The starting design is a 79-residue helical minibinder that lays its third helix across the target, an alpha/beta hydrolase family protein from Candidatus Dojkabacteria.

Target: MFLLPGFSAKNKIWAEQLQNDLQEMGLKIQVQNWRHWDDNSESFKIEAETEAFLGAVNDEEVIVLAKSIGTRLIIELLRKHPDKFNAKQVILMGIPEKHEHYIEVLKSKSNLFQIIQNYQDPYLSYADLVEWLKSNNIDIDVIKGDRNDHDYPYPELLYELCKK

Starting design: QLDELAEALKSSGSFIMVRRLLKELYEEQAEENGLEDDEDADFKYLAALEDIEDAYFGGGLDDEDLVEVVLDIFSKFLS

Folding the sequences together gives this model.
Amino acid sequence: MFLLPGFSAKNKIWAEQLQNDLQEMGLKIQVQNWRHWDDNSESFKIEAETEAFLGAVNDEEVIVLAKSIGTRLIIELLRKHPDKFNAKQVILMGIPEKHEHYIEVLKSKSNLFQIIQNYQDPYLSYADLVEWLKSNNIDIDVIKGDRNDHDYPYPELLYELCKK
Amino acid sequence: QLDELAEALKSSGSFIMVRRLLKELYEEQAEENGLEDDEDADFKYLAALEDIEDAYFGGGLDDEDLVEVVLDIFSKFLS
Repeated sequence: MFLLPGFSAKNKIWAEQLQNDLQEMGLKIQVQNWRHWDDNSESFKIEAETEAFLGAVNDEEVIVLAKSIGTRLIIELLRKHPDKFNAKQVILMGIPEKHEHYIEVLKSKSNLFQIIQNYQDPYLSYADLVEWLKSNNIDIDVIKGDRNDHDYPYPELLYELCKK
Repeated sequence: QLDELAEALKSSGSFIMVRRLLKELYEEQAEENGLEDDEDADFKYLAALEDIEDAYFGGGLDDEDLVEVVLDIFSKFLS
């Protein structure tokens, strides 16, 4: 399994805690270490981060967990280079905006995806996301998180989604 | 534009309003600089938005300090 976290430094702490929690449950998970976490002068560059991800998965079949900016990265990878990695399952957490590239990929590859969105996520609420997906004829059930923030500390839920 | 963003931050408006204003400003700047299809610019925007979220919800800043931090983050995104 591979985790594509959010951008900020708080997401590094969250990713490490989620990794520890899932490992205690018996799941092995690697975390994408964004280049800007090691060197704060670096910007987020999609080509560099995508290349690092592809190198780390090394042509193996993978389950991807993605949060916020990480959801956008995996969507762009699947849109532009669907043949460059082998996704078994993709779980999206906290889709940060209504970008048309989500619709394009979710329509064509709906069987790959599960979505968790917090009830009142301040970027995009659960209700607004569900309405947006329905208006675009996307048949993916969105799992409602019970939080009102942009944090996704759901190790038990993620374990249950990945276990089968 | 920047004045509307500063006012939204000071009025304790919802982050949804702040995000909408930031998106409008980003789209205007991307168009002015020929970056409408530049993915790196798009991801820089998402990164800036996460830093602004952290400042907005982090607490400990008054409205004027919050405005300064947000404008600083957003100006660096454009450079």

Along that helix, F43 sits among the target's F44, I46, I69, R72, L73 and E76, while E50 hydrogen-bonds to the target's F7, S8, N11 and S68. Binder residues F15 and R19 from helix 2 join L49 and E53 around the target's Y123. All structures and changes in binding here are computed, not measured. Each mutant is compared with the parent, the best design so far.

Does binding survive E39M/D40I intact? Prediction: no, it weakens greatly. In the parent's helix 3, E39 forms salt bridges with the target's R79 and K80, and D40 hydrogen-bonds to the backbone of target I46. Hydrophobic side chains can do neither job, but the mutant has no reliable placement on the target, and we cannot separate the two mutations.

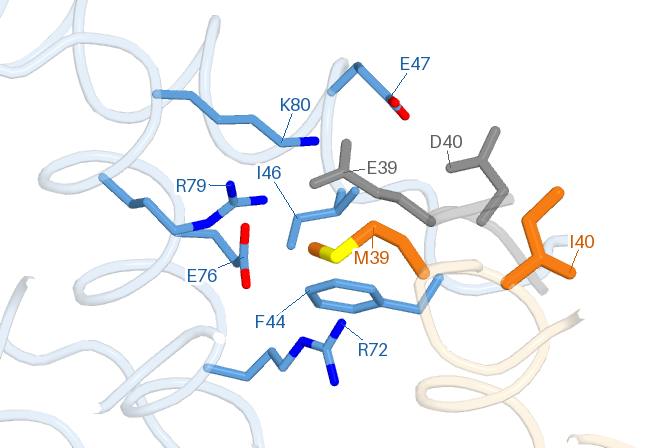
E39M/D40I near target I46, E76, R79 and K80, with old side chains gray, new ones orange and target residues blue. Throughout, dashed lines are the polar contacts of just the one model drawn; a bond that most other predictions lack is treated as absent in the text.

Pick the right word for the binding of F43E/L49E: stronger or weaker? Prediction: much weaker. Both positions lie on helix 3, where F43 fills a largely hydrophobic patch and L49 rests against target Y123. No dependable pose emerges. Burying carboxylates where nonpolar groups sat is probably costly, though either mutation could be responsible.

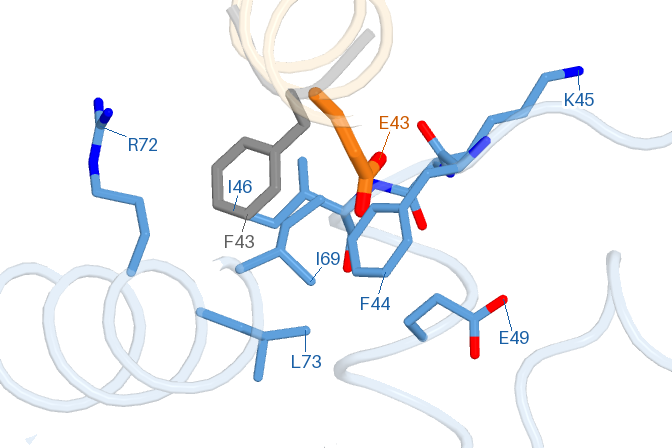
F43E overlaid on the parent's pose, among target F44, I46, I69, R72 and L73.

Is binding diminished in I16L/R19W/D54E? Prediction: yes, sharply. On the parent's helix 2, I16 grazes target P122 and R19 hydrogen-bonds to the backbone of target Y123; on helix 3, D54 hydrogen-bonds to target S8. Tryptophan lacks arginine's flexible reach, and glutamate is longer than aspartate, so either bond might suffer. The mutant's position is too uncertain to tell.

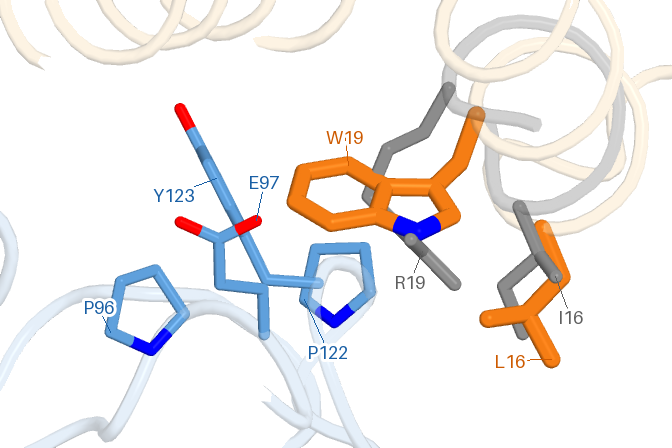
R19W and I16L beside target P122 and Y123.

What's the binding outcome of F74I? Prediction: an improvement. Neither side chain at this helix 4 position keeps contact with the target. Elsewhere, the binder's R19 and E50 gain hydrogen bonds to the backbones of target P122 and I69, respectively, although binder E53 nears the like-charged target D151. Perhaps the smaller residue lets the helices settle differently. F74I joins the parent.

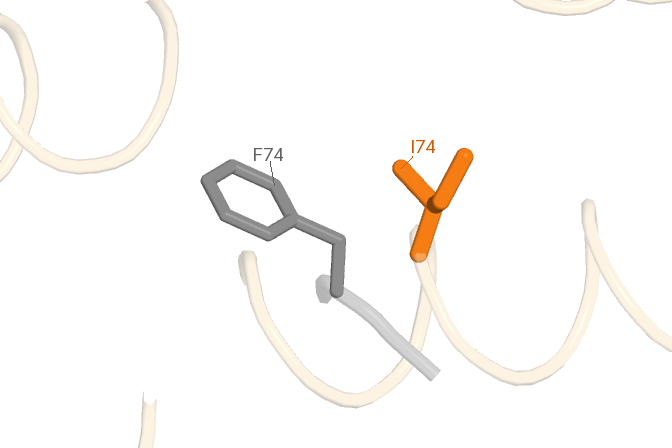
F74I, with no target residue near enough to draw.

Does binding hold up under E31R/F77H? Prediction: no, it weakens greatly. The mutations reverse a charge on helix 2 and make a ring on helix 4 more polar. Neither original residue steadily touches the target, and the mutant finds no convincing pose, so the contacts offer no explanation.

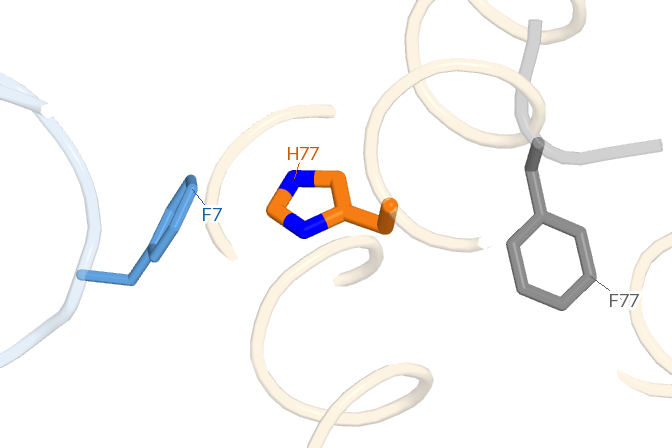
F77H overlaid on the parent's pose, near target F7.

Stronger or weaker for D42T/D54W? Prediction: far weaker. These helix 3 aspartates form salt bridges in the parent, D42 with target R72 and D54 with target K10. The mutant lacks both charges and cannot be placed with confidence. Lost charge pairing is a plausible cause, as is tryptophan's bulk at a polar site.

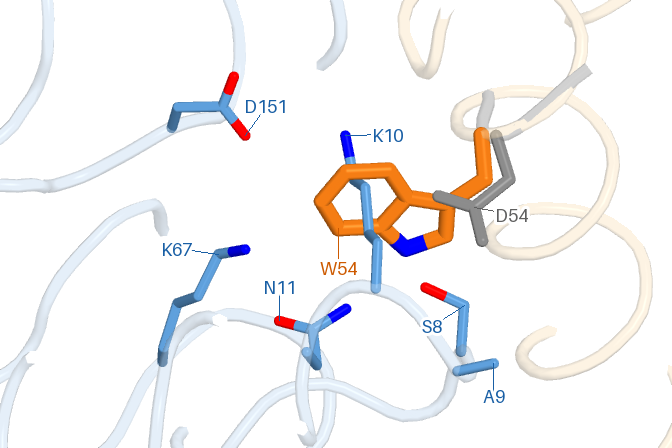
D54W overlaid on the parent's pose, beside target S8, K10 and N11.

Does E39V/K44A/F77H diminish binding? Prediction: no, it enhances it. On helix 3, V39 gives up the salt bridge to target K80 but packs against target E76, whose charge glutamate may have repelled. Binder position 44 stays out of contact, while H77 on helix 4 now leans on target F7. No mutation can take sole credit, but evidently a charge at 39 is dispensable, and F77H, also present in E31R/F77H, can be tolerated. All three are carried forward.

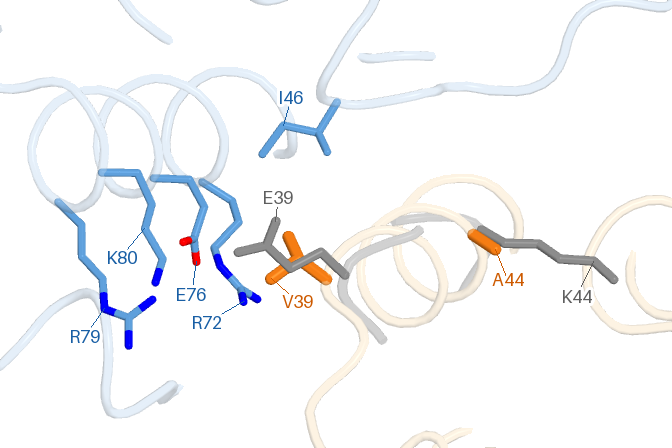
E39V and K44A, with target I46, R72, E76 and K80.

What does D40E/E53G/Y56I do to binding? Prediction: a reduction. All three lie on helix 3. E40 touches target I46 but loses aspartate's hydrogen bond to its backbone. G53 forfeits a salt bridge to target K10, a hydrogen bond to Y123 and packing on H150, while binder position 56 makes no lasting contact either way. The lost polar bonds are likely contributors, and glycine may also loosen the helix.

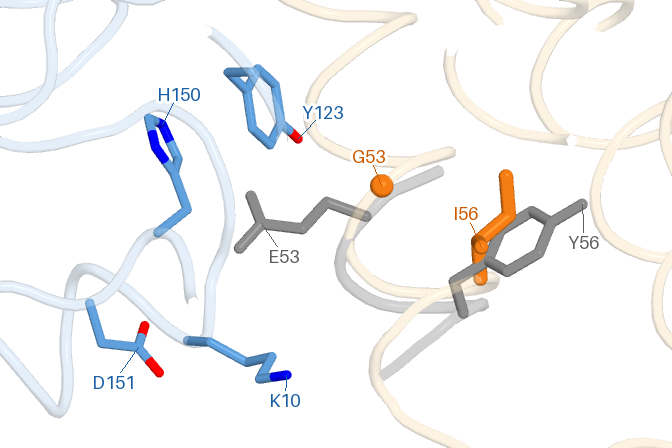
E53G and Y56I, with target K10, Y123, H150 and D151.

Does binding survive A47G intact? Prediction: no, it weakens. Alanine's methyl group, midway along helix 3, packs against target F7, whereas glycine merely brushes F7 and I69. The binder's E50 also loses its hydrogen bond to the backbone of target S8. Even a methyl seems to matter here, by filling space or steadying the helix.

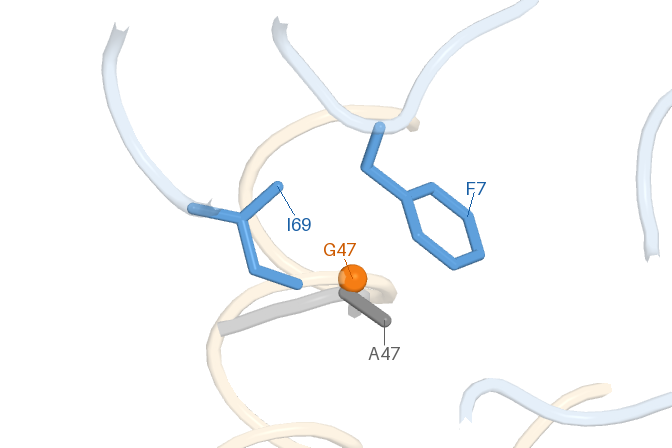
A47G beside target F7 and I69.

Which word fits the binding of V39H, stronger or weaker? Prediction: much weaker. Valine's contact with target E76, near the start of the binder's helix 3, gives way to no trustworthy pose at all. A rigid ring may fit poorly where compact valine or flexible glutamate can sit.

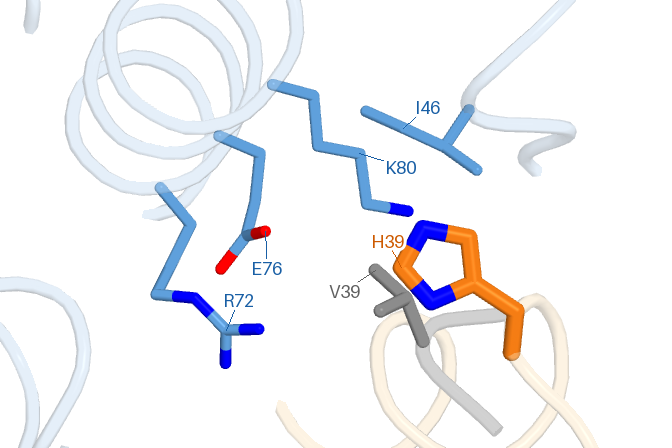
V39H near target I46, R72, E76 and K80.

Is binding diminished in I16K/D37G? Prediction: no, it is enhanced. K16 on helix 2 loses isoleucine's faint contact with target P122, and position 37, in the loop before helix 3, stays clear of the target. The gains come elsewhere, as binder V39 packs on target I46 and binder F57 regains contact with P122. A more flexible loop might help seat the helix, but neither mutation is tested alone. Both enter the parent.

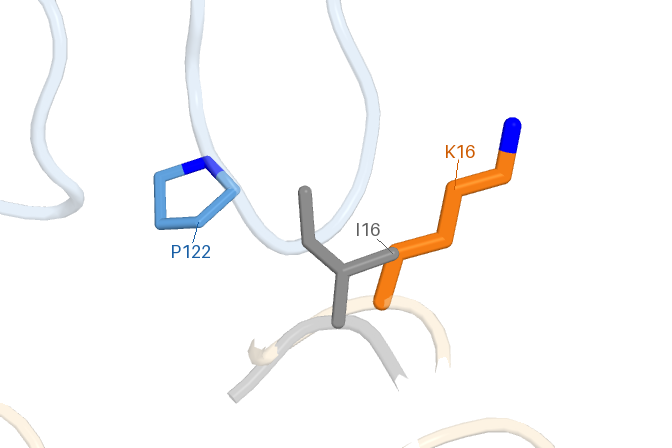
I16K near target P122.

What's the binding outcome of L49Y/E50Q? Prediction: a large reduction. On helix 3, Y49 still packs on target Y123, but the backbone of position 49 no longer hydrogen-bonds to it. Q50 keeps hydrogen bonds to target F7 and S68 while losing those to N11 and I69, and binder E53 loses its salt bridge to target K10. Added bulk at 49 or lost charge at 50 could each unsettle this network.

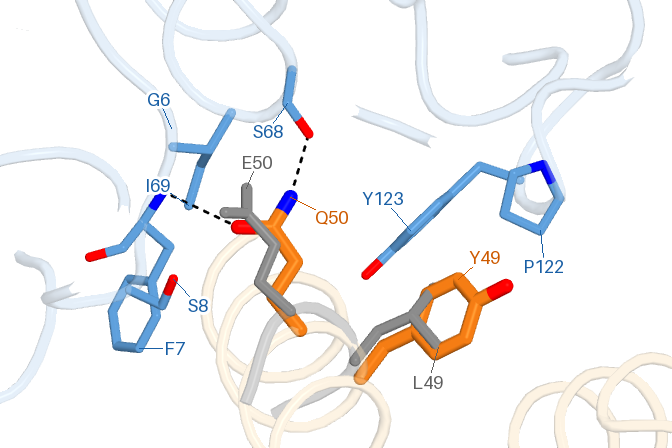
E50Q and L49Y among target F7, S68, I69 and Y123.

Does binding come through L25A intact? Prediction: no, it weakens. This helix 2 position has no steady contact with the target before or after, so the interface does not explain the loss. Leucine may help support the binder's own fold.

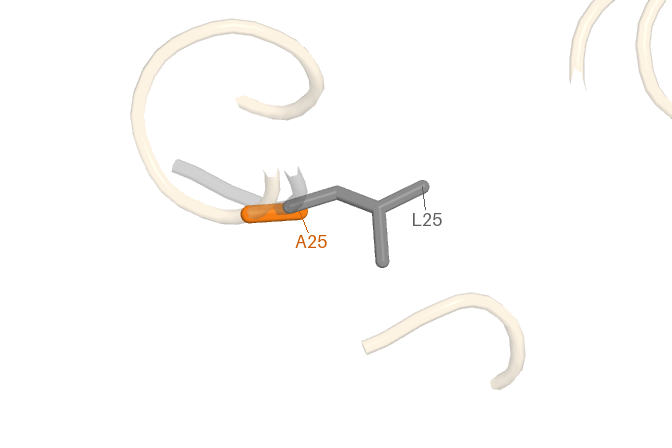
L25A, with no target residue within drawing range.

Is binding stronger or weaker with S75E? Prediction: neither; about equal. Serine and glutamate both stay off the target at this helix 4 position. Binder V39 loses its packing on target I46 with no apparent cost, and the parent keeps its serine.

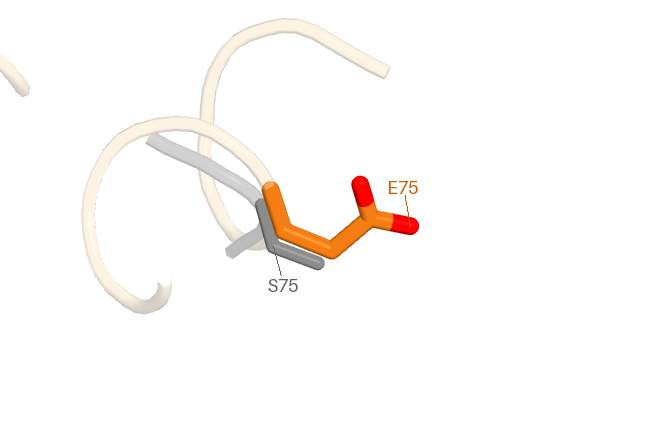
S75E, with no target residue close enough to show.

Does L49K diminish binding? Prediction: yes, severely. Leucine on helix 3 packs against target Y123, and with lysine there is no credible bound pose. This mutation isolates position 49, and together with the glutamate and tyrosine mutants it suggests a need for a moderately sized, nonpolar side chain.

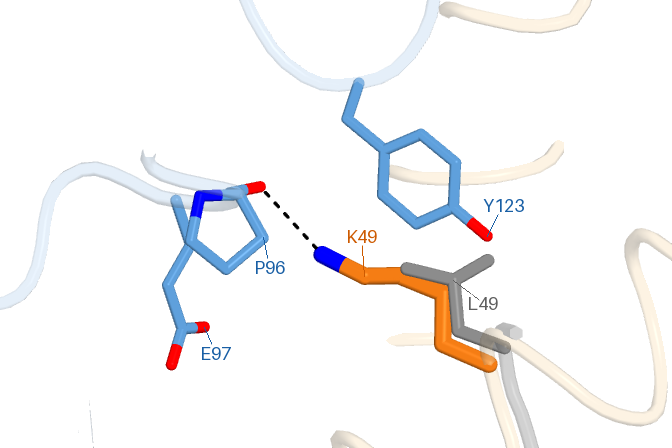
L49K near target P96, E97 and Y123.

The best design overall carries I16K/D37G/E39V/K44A/F74I/F77H. Its predicted binding is far better than the starting design's, and its interface is modelled with confidence.

Final design: QLDELAEALKSSGSFKMVRRLLKELYEEQAEENGLEGDVDADFAYLAALEDIEDAYFGGGLDDEDLVEVVLDIISKHLS

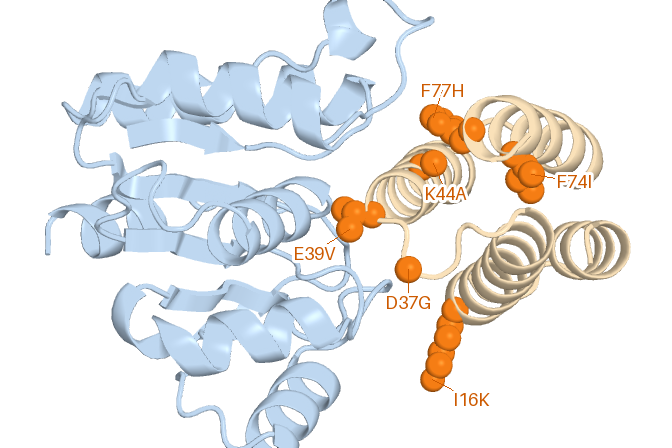
The final complex, with the target pale blue, the binder pale orange and side chains changed from the start as orange spheres.

So what does this target want? The predictions favor a helix with nonpolar anchors: leucine at binder position 49 against target Y123, alanine at 47 against target F7, and compact valine at 39 beside target I46 and E76. The binder's F43 and L46 cover the patch around target I69 and R72, though F43 was changed only in combination and L46 never.

Around these anchors, the favored designs keep their polar partners. Binder D40 and E50 bond to the target's backbone, D42 pairs with target R72, E53 and D54 with target K10, and K23 with target E97, while R19 reaches the backbone of target P122 and Y123. Support for these comes from contacts and combined mutations, so their individual worth is uncertain.

The predictions argue against charge at binder position 49, histidine at 39, glycine at 47 and trimming L25 to alanine. They also reward attention to residues away from the interface, where F74I alone improves computed binding without touching the target.